A tyrosine stood on one of the target's helices, amid a patch of leucines, isoleucines and phenylalanines. The target was a DUF4209 domain-containing protein from Bacillales, possibly a single domain of it, and the binder was a 67-residue minibinder. All structures and binding effects described here were computed, not measured.

Target sequence: MSAKNKPFVELGIKKFFDGDYVSSIHILVPQFESTLRRMFAAAGYATTSIKKSTAQHEETFNEFLNRDDIKEALGERIHKLIQMVMVDQMGINLRNKVAHGLIAFEQCTKGLNLLVIYLFLS

Starting binder: NDPDGPGSPNGRIRRKLLAFLKDIQPDIDKKYQEAKAAGPSSDDSAARLDLLRRARVETAKAIAALE

Predicted complex (target, then binder):
Amino acid sequence: MSAKNKPFVELGIKKFFDGDYVSSIHILVPQFESTLRRMFAAAGYATTSIKKSTAQHEETFNEFLNRDDIKEALGERIHKLIQMVMVDQMGINLRNKVAHGLIAFEQCTKGLNLLVIYLFLS
Amino acid sequence: NDPDGPGSPNGRIRRKLLAFLKDIQPDIDKKYQEAKAAGPSSDDSAARLDLLRRARVETAKAIAALE
Repeated sequence: MSAKNKPFVELGIKKFFDGDYVSSIHILVPQFESTLRRMFAAAGYATTSIKKSTAQHEETFNEFLNRDDIKEALGERIHKLIQMVMVDQMGINLRNKVAHGLIAFEQCTKGLNLLVIYLFLS
Repeated sequence: NDPDGPGSPNGRIRRKLLAFLKDIQPDIDKKYQEAKAAGPSSDDSAARLDLLRRARVETAKAIAALE
């Protein structure tokens, strides 16, 4: 895990075990996306900086996950889980809800945080 | 309208959450046993082992609470 993500991820985990599930989910969800993108960038996959220089657009997390090379690298099980938890409109759609401030206070639960923590562990 | 009913958005999310937690529970157990058997060899591996140990307990509790 990148040194830039590590302090934030550690704080999010600390908040989780303190029972502050609202703080934990809002830290861990953006950090998962950042950690995953940096992991693939370090492995030599194309980065958002290339796309910014050519089109002045960031690749959305959904677009990133839908690349064939990313799907193949993650494997079917883990890719499906990330998709269903983070970006699928018919699933939990957690990344988009957190990014847009649409997650309800009562939806910030222990169980939801555990799914995100598992994704970090996988 | 019942916001927690089976057909509501909250009820649908609750059922999906329960299903996902049940799906990951065996893999958390497996990862914990593997990390425990390997033993901590660095600060990072010790932190991972501790997280797996505590996450395993909390996952069981979360499943019980949702059922």

That tyrosine was the target's Tyr118. The binder's first helix met it with Ile24, Asp27 and Ile28, while Leu17, Phe20 and Leu21 gathered around the target's Leu115. The second helix lay along the target's Phe17, Leu114 and Leu121. Each round made replacements in the running best, initially this starting binder.

The first round changed Ala47 to Asp and Arg48 to Tyr, and the predicted affinity trailed that of the running best by far. On the second helix, Ala47 had made no steady contact, but Arg48 had rested on the target's Leu121 and hydrogen-bonded to its backbone. A rigid tyrosine may not reach the same way, though the variant could not be placed reliably enough to check.

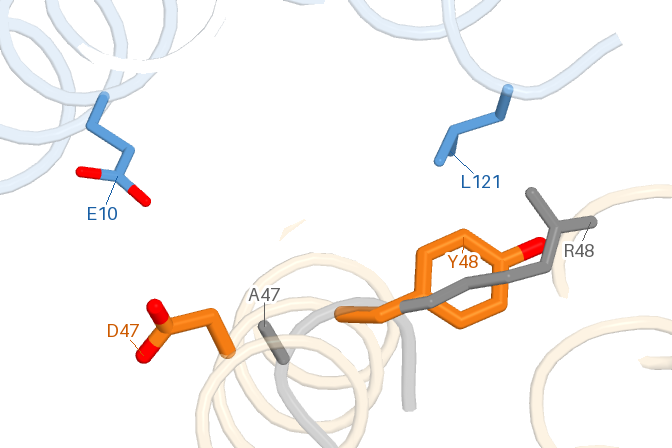
Ala47 to Asp and Arg48 to Tyr near the target's Glu10 and Leu121, with old side chains gray, new ones orange and target residues blue. Dashes in these pictures mark polar contacts in a single prediction; the description keeps to bonds found in a majority of the models.

With Ala55 to Leu and Thr59 to Val, the binder's hold was predicted to loosen. Both positions had only grazed the target. Leu55 now packed against the target's Leu114 and Ile117, and Val59 against Leu114, but across the binder Leu21 traded the target's Gly111 for Leu114 and Ile24 lost Leu115. The extra bulk may have shifted the first helix.

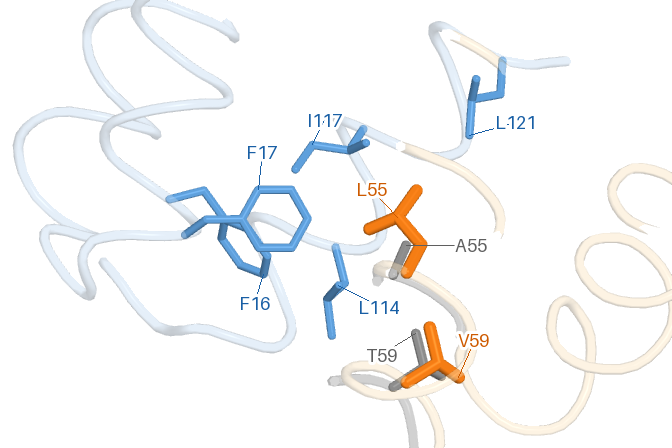
Ala55 to Leu and Thr59 to Val beside the target's Leu114 and Ile117.

Next, Phe20 to Tyr and Ile24 to His, taken together, greatly underperformed the running best in the prediction. Phe20 had nestled among the target's Leu81, Met84, Ile92 and Leu115, and Ile24 against Leu115 and Tyr118. No dependable pose emerged. Both replacements brought polar groups to a greasy surface, where they would probably shed water without finding new partners.

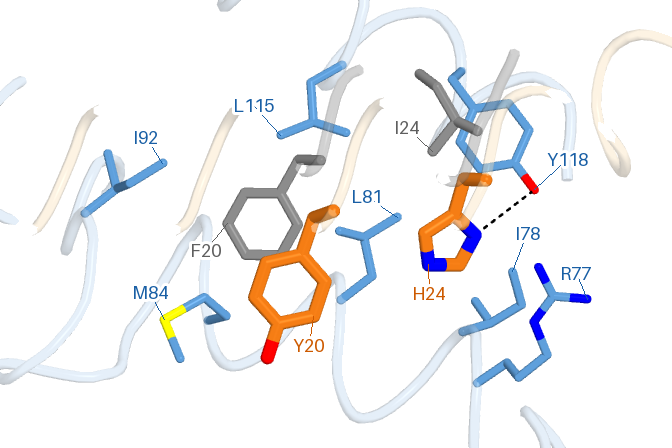
Phe20 to Tyr and Ile24 to His among the target's Leu81, Met84, Ile92, Leu115 and Tyr118.

For Lys16 to Leu with Thr59 to Asp, the computed affinity fell well short of the running best's. Lys16 had brushed the target's loop at Met90 and Gly91, and Thr59 its Leu114. Such faint contacts explain little, and the new arrangement was uncertain, although a carboxylate beside a leucine is a plausible cost.

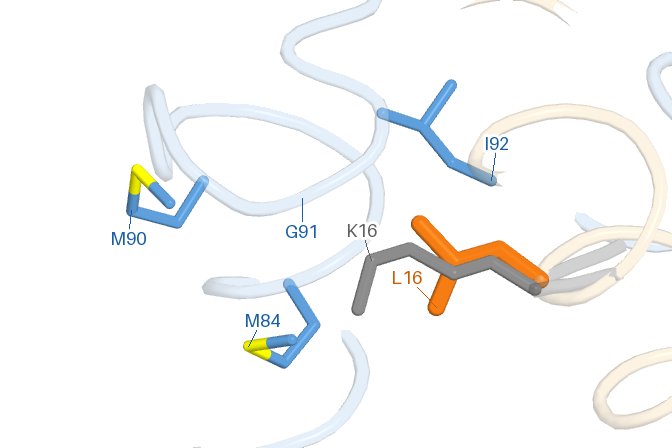
Lys16 to Leu, overlaid on the earlier pose, near the target's Met90, Gly91 and Ile92.

When the next round changed Arg54 to Asn and Ala62 to Ser, the modelled grip weakened. Arg54 had leaned on the target's Phe17, while Ala62 had skimmed its Lys110, Gly111 and Leu114. Asparagine is too short to cover a ring as arginine can, and serine favors a helix less than alanine does. Without a trustworthy pose, either could have been responsible.

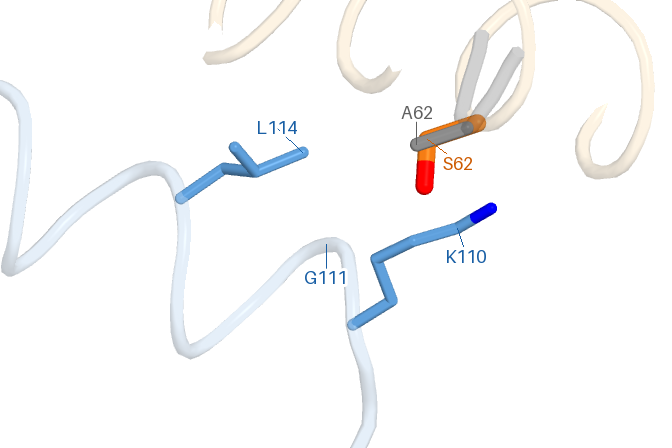
Ala62 to Ser beside the target's Lys110, Gly111 and Leu114.

Asp23 to Gly paired with Ile24 to Lys ranked far below the running best in predicted binding. The binder's position became unclear. Glycine removed the acid that had formed a salt bridge with the target's Arg77, and lysine put a charge where Ile24 had met Leu115 and Tyr118. Glycine can also destabilize a helix.

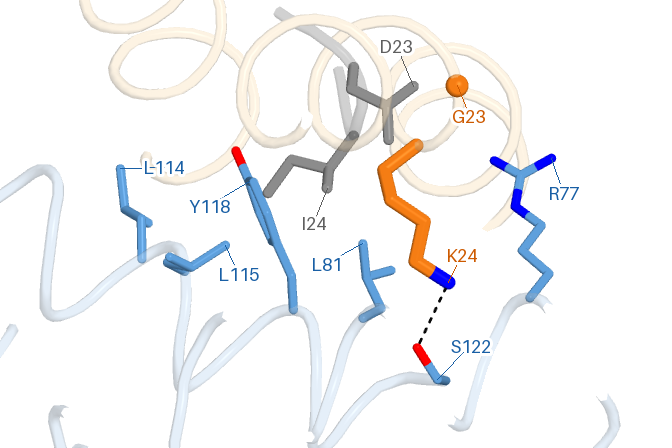
Asp23 to Gly and Ile24 to Lys near the target's Arg77, Leu115 and Tyr118.

Arg54 to Gln, again with Ala62 to Ser, gave a predicted affinity far behind that of the running best, and no reliable pose. Glutamine reaches farther than asparagine, yet that did not make up for whatever was lost. Arginine's flat, charged tip may suit the target's Phe17, but the serine shared by both variants clouded that inference.

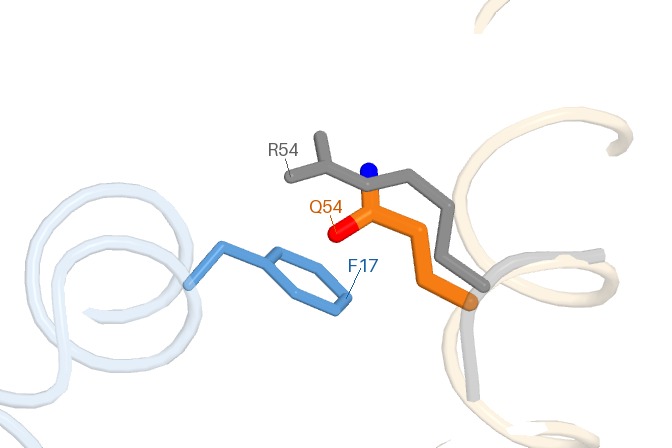
Arg54 to Gln, overlaid on the earlier pose, beside the target's Phe17.

Given Leu51 to His and Arg54 to Met, the binder's hold was expected to slacken sharply. Leu51 had sat among the target's Ile13, Phe17, Ile117 and Leu121, a nonpolar cluster probably ill suited to histidine. Methionine kept some length at position 54 but no charge. The variant's placement was too doubtful to separate the two effects.

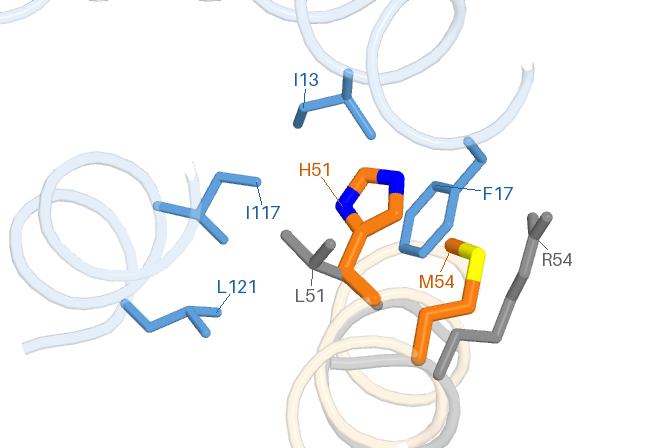
Leu51 to His and Arg54 to Met, overlaid on the earlier pose, by the target's Ile13, Phe17, Ile117 and Leu121.

The combination of Arg12 to Phe and Glu58 to Asp fared much worse than the running best in the calculation. Arg12, on the first helix, had no lasting contact. Glu58 had lain against the target's Phe16 and Leu114 while forming a salt bridge with Lys110. Aspartate kept the charge but perhaps lacked the reach, a guess that the unresolved pose could not confirm.

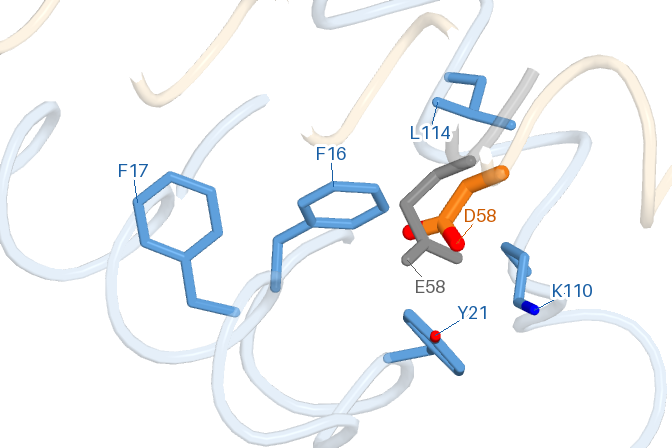
Glu58 to Asp near the target's Phe16, Lys110 and Leu114.

The affinity predicted for Ile24 to Glu alone lagged far behind that of the running best. No convincing pose was found, but here the loss belonged to a single replacement. Together with the histidine and lysine variants, it suggested that the surface formed by the target's Leu115 and Tyr118 tolerates polar side chains poorly, whatever their charge.

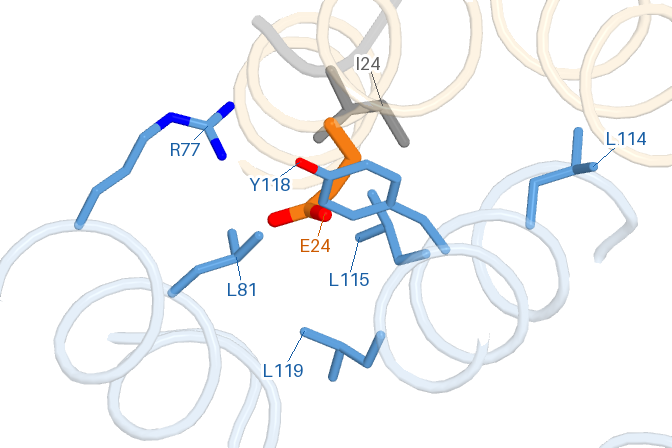
Ile24 to Glu, overlaid on the earlier pose, near the target's Leu115 and Tyr118.

With Lys16 to Trp and Ala55 to Phe in place, the predicted hold loosened. Trp16 packed against the target's Met84, Ile92 and Leu115, and Phe55 against its Leu114, Ile117, Tyr118 and Leu121. However, the binder's Phe20 left Met84 and Ile92 for Tyr118, and its Leu17 lost Leu115. As with leucine at position 55, added bulk seemed to displace existing packing.

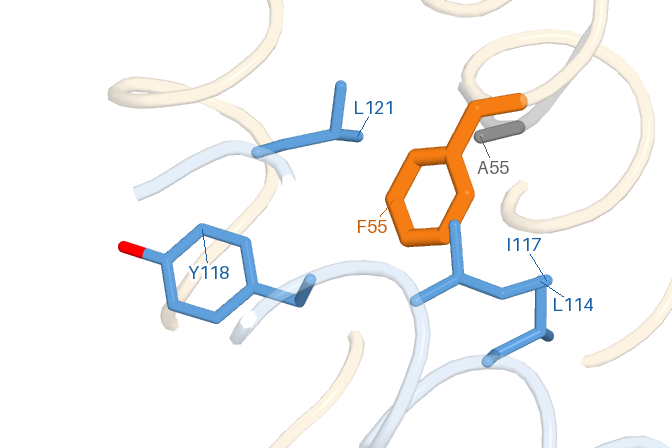
Ala55 to Phe against the target's Leu114, Ile117, Tyr118 and Leu121.

Ile28 to Ser together with Arg48 to Glu stood far beneath the running best in computed binding, with its docking left in doubt. Serine offered little surface for the target's Tyr118, which Ile28 had covered. Glutamate, like the earlier tyrosine, lacked the arginine tip that could donate a hydrogen bond to the target's Leu121 backbone.

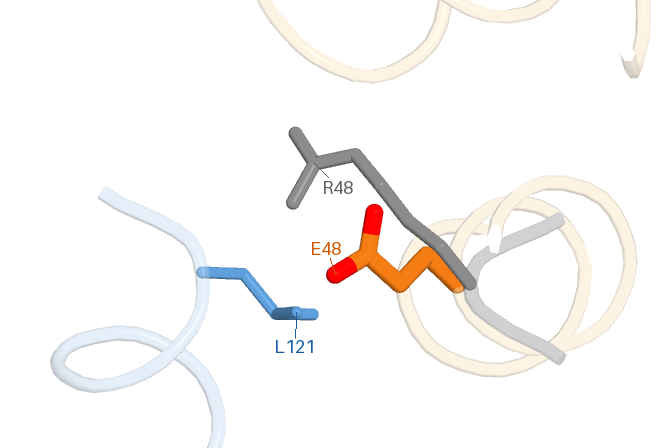
Arg48 to Glu beside the target's Leu121.

For Ile28 to Met with Lys61 to Glu, the predicted affinity exceeded that of the running best. Met28 kept the packing on the target's Tyr118. Lys61, on the second helix, had hovered near the target's Lys110, like charge beside like, whereas Glu61 formed a salt bridge with it. That reversal is an attractive explanation, though neither replacement was tested alone. Although the binder's Ile24 lost touch with the target's Leu115, both replacements were carried forward in the new running best.

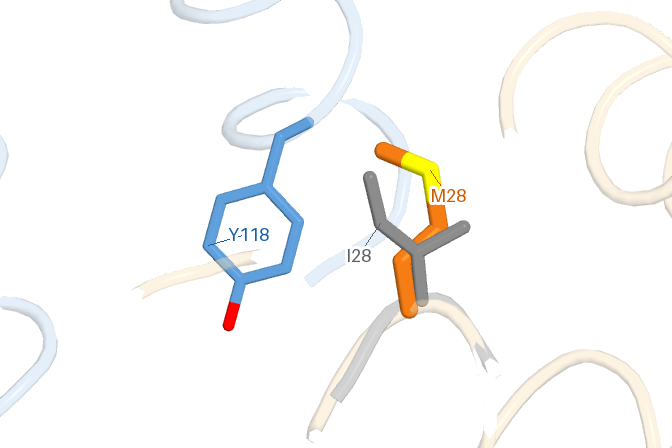
Ile28 to Met against the target's Tyr118.

Once Asn10 to Ile was introduced, the modelled hold eased. Neither side chain made steady contact with the target from this spot on the first helix, so the contacts did not explain the loss. The running best kept Asn10.

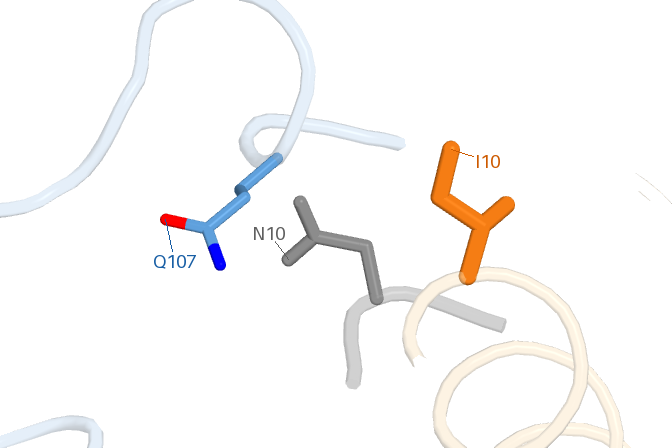
Asn10 to Ile near the target's Gln107.

The pairing of Ile24 to Val and Glu58 to Leu underperformed the running best by a wide predicted margin and yielded no credible pose. Valine stayed nonpolar but offered the target's Tyr118 a smaller side chain. Leucine might have suited the target's Phe16 and Leu114, but could not replace the salt bridge to Lys110.

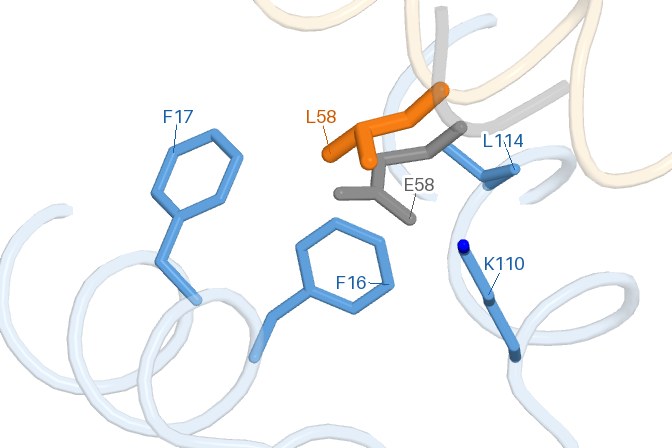
Glu58 to Leu among the target's Phe16, Lys110 and Leu114.

With Lys31 to Pro and Glu58 to Gln, the expected affinity dropped far below the running best's, and the pose was again uncertain. Lys31 had rested on the target's Ser122, and proline probably disturbed the first helix. Glutamine kept glutamate's length without its charge. The variants at position 58 thus hinted that both properties mattered, though each carried another replacement.

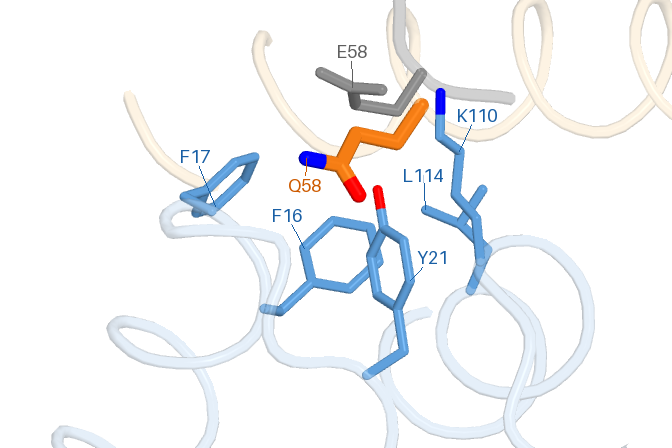
Glu58 to Gln, overlaid on the earlier pose, near the target's Phe16, Lys110 and Leu114.

Provided Ile13 to Tyr was present, the binder's hold was predicted to tighten greatly. On the first helix, Ile13 had made no steady contact, whereas the longer tyrosine packed against the target's Gln107. The binder's Lys16 now settled on the target's Gly91 and hydrogen-bonded to its backbone, and Ile24 regained Leu115, although Arg48 stopped packing on Leu121. The ring apparently extended the interface and helped seat the helix, and it was carried forward.

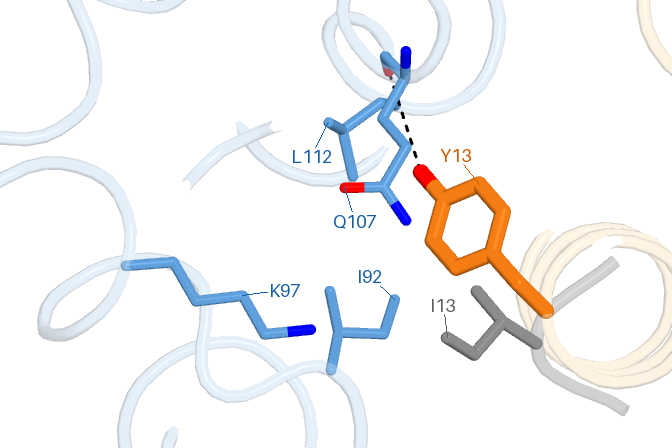
Ile13 to Tyr near the target's Ile92, Lys97, Gln107 and Leu112.

The overall best design therefore combined Ile13 to Tyr, Ile28 to Met and Lys61 to Glu. Its interface was modelled with confidence, and its predicted binding was far better than that of the starting binder.

Final binder: NDPDGPGSPNGRYRRKLLAFLKDIQPDMDKKYQEAKAAGPSSDDSAARLDLLRRARVETAEAIAALE

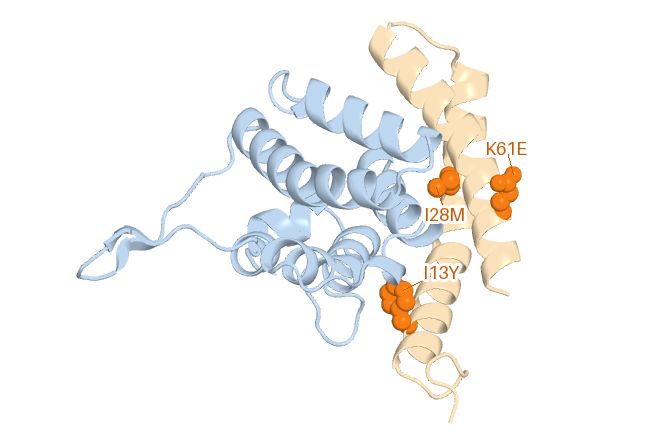
The final complex, with the target pale blue, the binder pale orange and side chains that differ from the start as orange spheres.

For this target, the predictions favored a closely fitted nonpolar core. Binder positions 17, 20, 21 and 24 carried it around the target's Leu115, with isoleucine at 24 the best supported choice. Methionine at 28 covered the target's Tyr118, and leucines at 51 and 52 met its Leu121. Around that core, the favored design placed acids at binder positions 23, 44, 58 and 61, facing the target's Arg77, Lys6 and Lys110, and an aspartate at 27 to hydrogen-bond with Tyr118. It kept long basic side chains at 16, 48 and 54, and its clearest single gain came from tyrosine at 13, against the target's Gln107.

The predictions argued against polar side chains in the core, particularly at 24. More tentatively, since these replacements came in pairs, they disfavored shortening or neutralizing Glu58, putting glycine or proline in the first helix, and adding bulk at 55, where new contacts came with the loss of established ones.